A tyrosine on a strand of the target, a DUF4097 domain-containing protein from Xanthomonadales, sits beside a row of loops rich in serine, glycine and aspartate. A helical minibinder of 71 residues lies across this site.

Target: MKRIIFAAAVLLVATGASADCEFTAARNLDISAESLAQFKLQTRAGDLRITGVPGAKQIELRGKACASSADALAQLTLQQNRDGSMLHVVTTAPEDNGGFKLFGSNYAYIDLEVRMPQALALDLEDSSGDVEIENAGAMEVRDSSGDIEIRGARGDVFISDSSGDIEVDQSEGNVTVRSDSSGDIRIEGARRDVLVDEDSSGDIRIDDVSGNARVNHDSSGDIRFRRIGGNAEVGSDSSGSIVADKVKGDFSVRDKSGGRSGIDYSDVGGKVSLPERD

Starting binder: DDDDRKDPYFRAMRKQFQQHMSKAKSLEELQMLLRDLEEFMANHNLSPKFQRKFSKLRRRIQRKIRAAERQ

All structures and binding effects here are computational calls on a predicted interface, not measurements. Initially, binder helix 1 covers the target's Tyr109, while helix 3 offers positive charges to its Asp147, Asp165 and Asp184. Each step modifies the best design so far, called the template.

According to the prediction, M13Q with R60Y makes the binder better at holding the target. In helix 1, Gln13 gives up methionine's contact with the target's Phe100 and Phe103. In helix 3, Tyr60 replaces salt bridges to Asp147 and Asp165 with a hydrogen bond to Asp165 and contact with Gly164 and Gly183. A ring may suit these exposed stretches of backbone, though neither substitution is tested alone. Both enter the template.

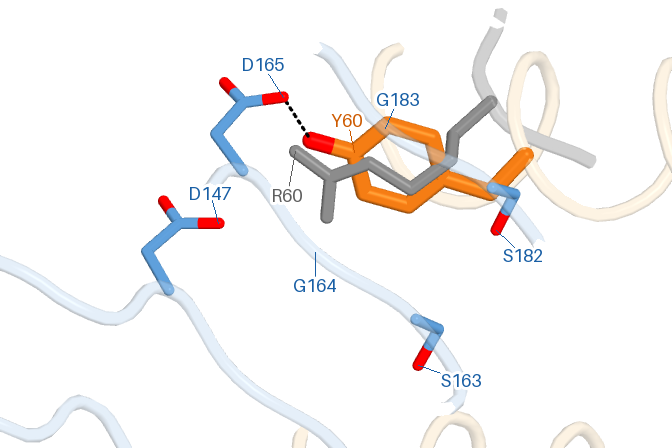
R60Y near target Asp147, Gly164, Asp165 and Gly183, with the old side chain gray, the new one orange and target residues blue. These views use one predicted model apiece and draw its polar contacts as dashes; some don't hold up in repeat predictions, and the text doesn't count them.

Y9L with R63E is a probable wash for binding. Leu9 loses a hydrogen bond to the target's Gly104 backbone but touches Tyr107. Glu63 trades a salt bridge with Asp184 for a bond to the Gly183 backbone, while binder Arg59 pairs with Asp165. Gains may offset losses, and the template stays.

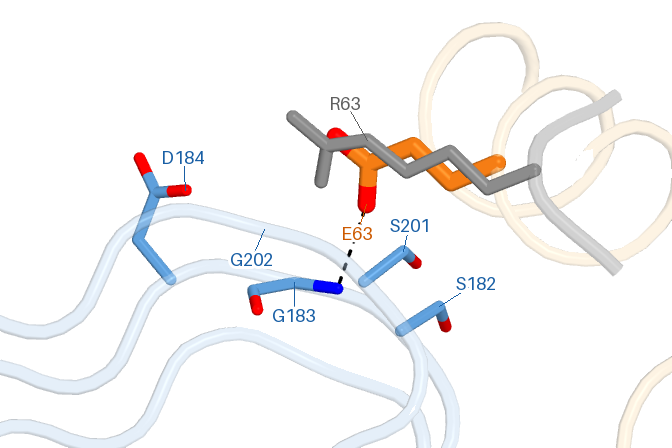
R63E beside target Ser182, Gly183, Asp184 and Ser201.

The H20T and R70Y variant is predicted to bind more weakly than the template. Thr20 rests against the target's Phe100, which histidine only grazed, and Tyr70 loses arginine's faint contact with the serine loops. These small changes do not explain the decline.

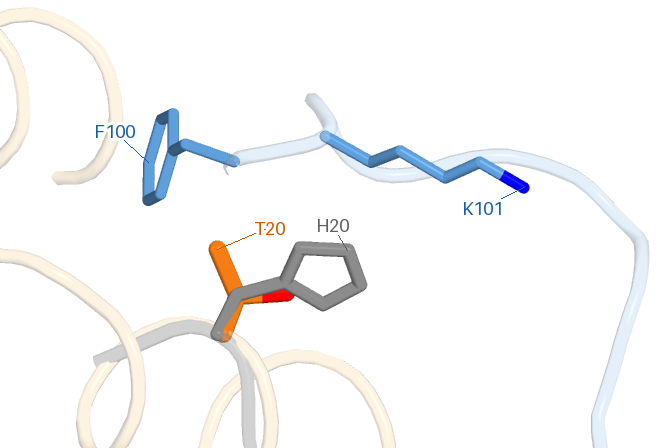
H20T near target Phe100 and Lys101, with the old binder laid onto the new pose.

In the prediction, K15F makes the binder far better at holding the target. Lys15, in helix 1, formed a salt bridge with the target's Asp47. Phenylalanine gives that up, keeps contact with Gly46 and Gly129, and adds Ala45 and Tyr109. Glycines leave room for a flat ring to approach the backbone, and burying this surface plausibly outweighs an exposed charge pair. Phe15 joins the template.

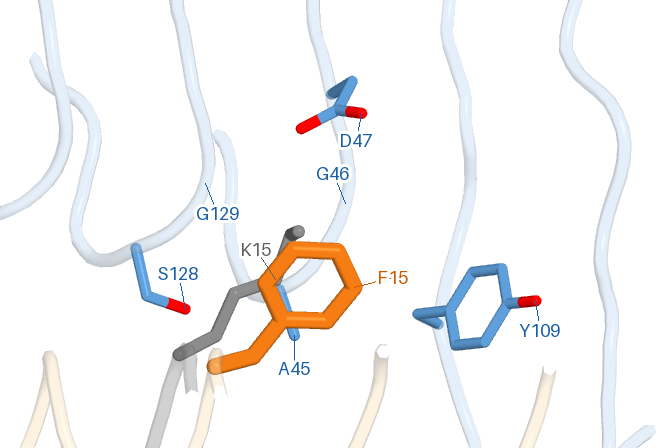
K15F among target Ala45, Gly46, Asp47, Tyr109 and Gly129.

P8A probably leaves binding unchanged. Alanine, near the start of helix 1, retains proline's contacts with the target's Cys21, Tyr107 and Tyr109. It loses Cys66, but its backbone bonds to Asp20. Either compact residue seems to fit, and Pro8 stays.

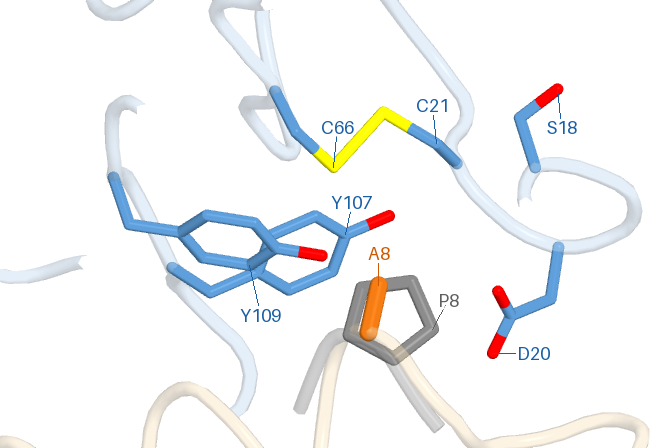
P8A beside target Asp20, Cys21, Cys66, Tyr107 and Tyr109.

Built from the template, the Q16K and Q18N variant is expected to bind neither more strongly nor more weakly. Binder position 16 had little contact to lose. The shorter Asn18 moves a hydrogen bond from the target's Gly129 backbone to that of Ser128, apparently an even exchange. Neither substitution is kept.

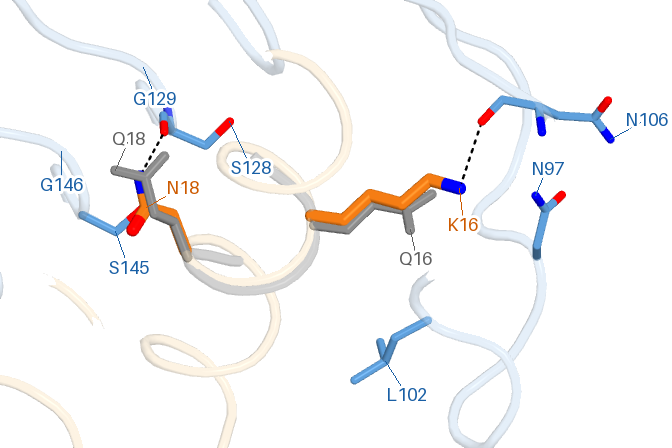
Q18N and Q16K with target Leu102, Ser128, Gly129 and Ser145.

According to the prediction, D4A with M32Q leaves the hold no better or worse. Ala4, in the binder's opening loop, just brushes the target's Ser18 and Ala19, and position 32 in helix 2 has no lasting contact either way. The template stands.

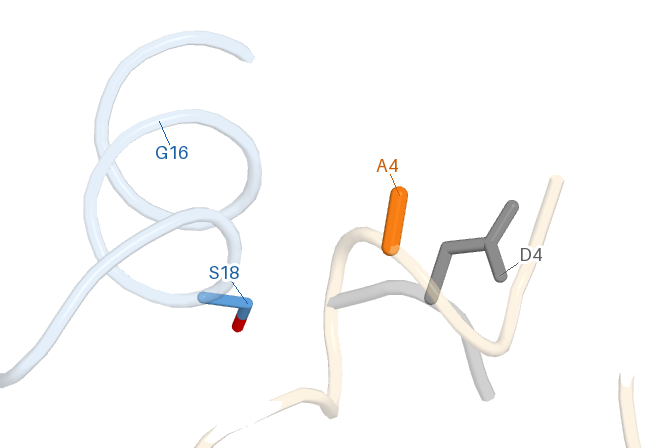
D4A near target Gly16 and Ser18.

A12K with R70H looks like a wash for predicted binding. Lys12 loses alanine's contact with the target's Tyr109, keeps Tyr107 and reaches the Gly104 backbone with a hydrogen bond. His70 sits clear of the target. A long side chain seems tolerated at 12, but the pair is not adopted.

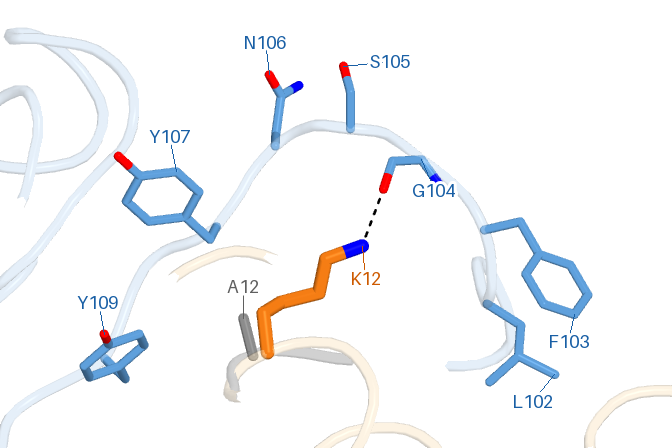
A12K beside target Gly104, Tyr107 and Tyr109.

The R14N, F17K and F40K variant is a far weaker binder by prediction. It has no reliable placement on the target, so its contacts cannot be read. Previously, Arg14 paired with the target's Asp130, Phe17 touched Leu102, and Phe40 in helix 2 touched Phe103. Replacing two hydrophobic rings with charges could also unsettle the binder's fold, but the cause is not isolated.

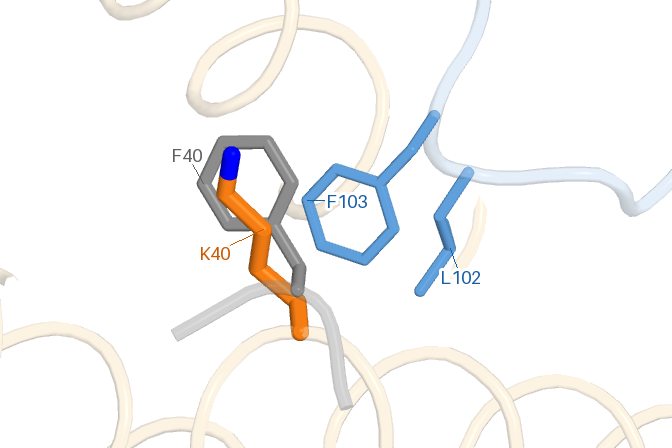
F40K with target Leu102 and Phe103.

By the prediction, F15D makes the binder worse at holding the target. Asp15 bonds to the target's Gly46 backbone and touches Ser128, but no longer covers Ala45, Tyr109 or Gly129. A short acid probably buries too little, and the nearby Asp47 may repel it.

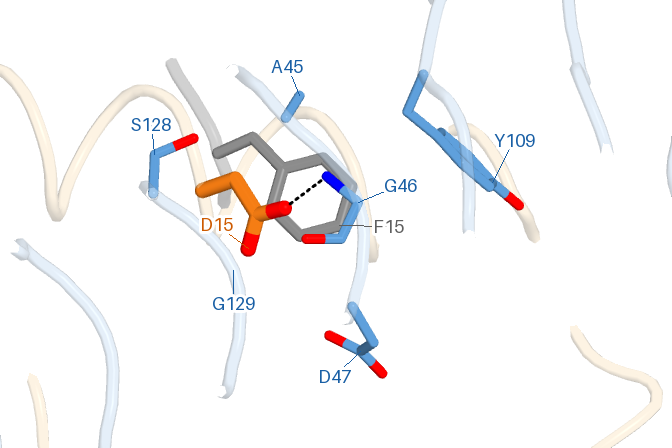
F15D among target Gly46, Asp47, Tyr109 and Ser128.

R14S with F15Y yields no probable change in binding. Tyr15 preserves the ring's contacts and adds a hydrogen bond to the target's Asp47, while Ser14 forfeits the salt bridge to Asp130. The effects may cancel or both be small. The template keeps Arg14 and Phe15.

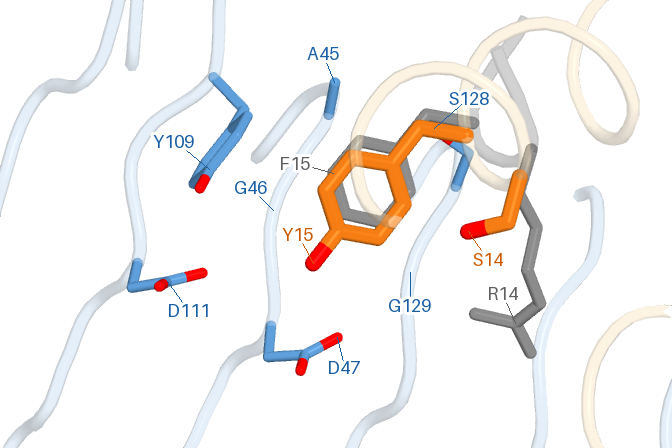
F15Y and R14S, with target Gly46, Asp47, Tyr109 and Asp111.

The F15G variant is computed to be much weaker than the template. Only a faint contact with the target's Ser128 remains at this position, and binder Tyr60 loses a hydrogen bond to Asp147. The missing ring is the likely cause, though glycine may also loosen the helix.

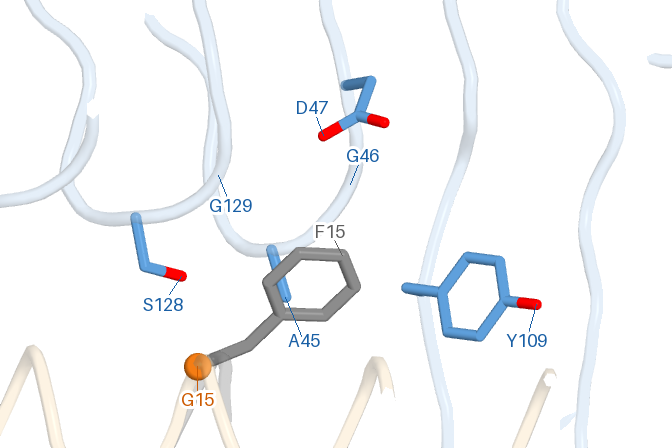
F15G near target Ala45, Tyr109, Ser128 and Gly129.

According to the prediction, F15K, E39M and R63Y together greatly weaken the hold. Lys15 pairs with the target's Asp111 but covers less than the ring did. Met39 loses contact with Phe103, and Tyr63 loses the Asp184 salt bridge. The earlier comparison of lysine and phenylalanine makes position 15 the leading suspect.

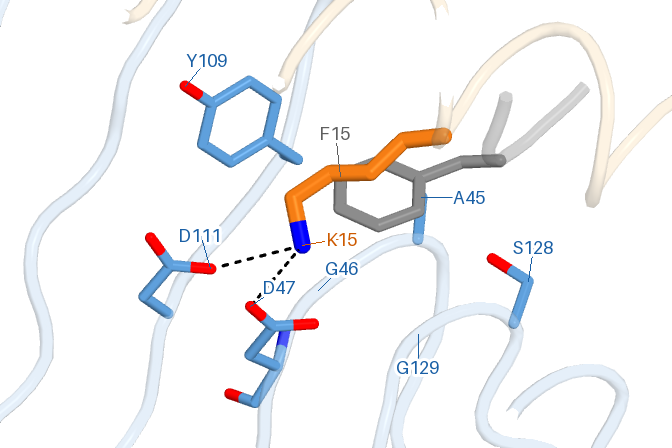
F15K among target Gly46, Tyr109 and Asp111.

A12G, Q19D and R59K together are a probable improvement in binding. Gly12 has less contact than alanine with the target's Tyr107 and Tyr109, and Lys59 only skims Asp184. Asp19 gains a hydrogen bond to Ser127, though it approaches the like charge of Asp96. Binder Tyr9 also reaches Tyr107, and Gln13 bonds to the Asn106 backbone. Helix 1 may sit more snugly, but no single substitution can be credited. All three enter the template.

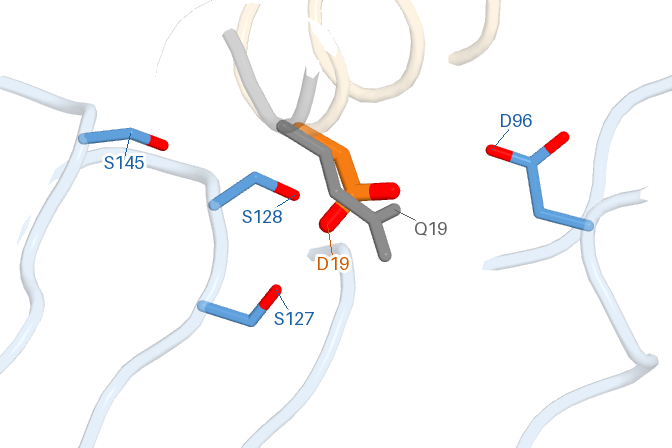
Q19D near target Asp96, Ser127, Ser128 and Ser145.

The P8K, F15Y and R63K variant is predicted to bind far more weakly than this template. Lys8 loses proline's contacts with the target's Ala19, Asp20 and Tyr107, binder Arg11 parts from Tyr109, and Lys63 misses Asp184. Tyr15 keeps most ring contacts and bonds to Asp47 and Asp111. Since tyrosine appeared tolerated earlier, as did losing the Asp184 bridge, the long, charged Lys8 is the likeliest cause, though unproven.

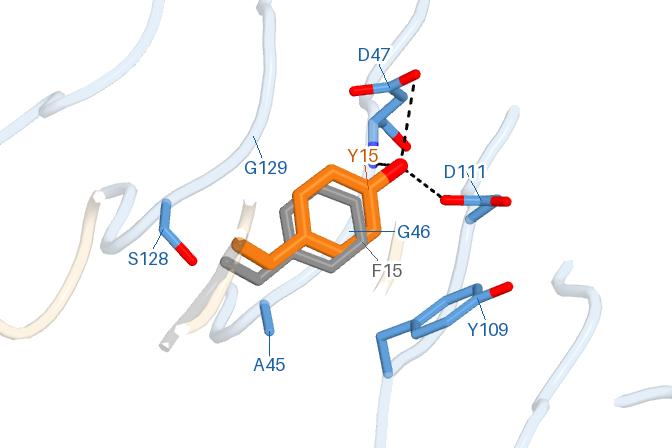
F15Y among target Gly46, Asp47, Tyr109 and Asp111.

The best design overall carries A12G, M13Q, K15F, Q19D, R59K and R60Y. Its interface is modelled with confidence, and its predicted binding is far better than the start's.

Best design: DDDDRKDPYFRGQRFQFQDHMSKAKSLEELQMLLRDLEEFMANHNLSPKFQRKFSKLRKYIQRKIRAAERQ

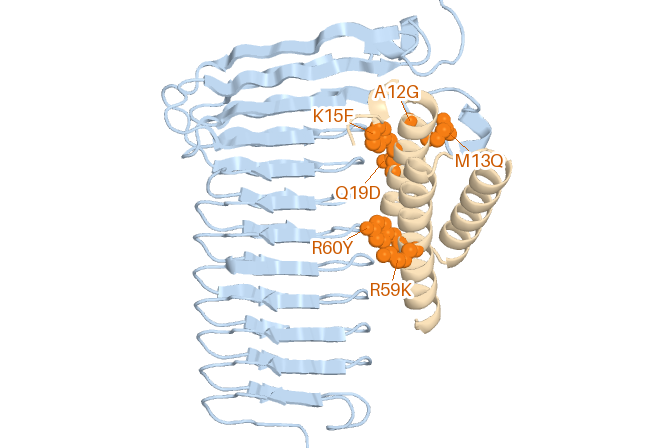
The whole final complex, with the target pale blue, the binder pale orange and side chains that differ from the start as orange spheres.

For this target, the predictions most clearly favor an aromatic ring at binder position 15, covering the target's Ala45, Gly46, Tyr109 and Gly129. Phenylalanine has the best support, while lysine, aspartate and glycine fare worse. With less certainty, they favor compact proline or alanine at 8, tyrosine at 60 against Gly164 and Gly183, and Gly12, Asp19 and Lys59 as a set.

Around these, the modelled binder meets target aspartates with positive charges: Arg11 to Asp47 and Asp111, Arg14 to Asp130, Lys56 to Asp147 and Asp165, and Arg63 to Asp184. The bridges at 14 and 63 appear negotiable, and those at 11 and 56 are untested. The predictions caution against trading the ring at 15 for a salt bridge and, more tentatively, against lysine at 8 or in place of the binder's Phe17 and Phe40.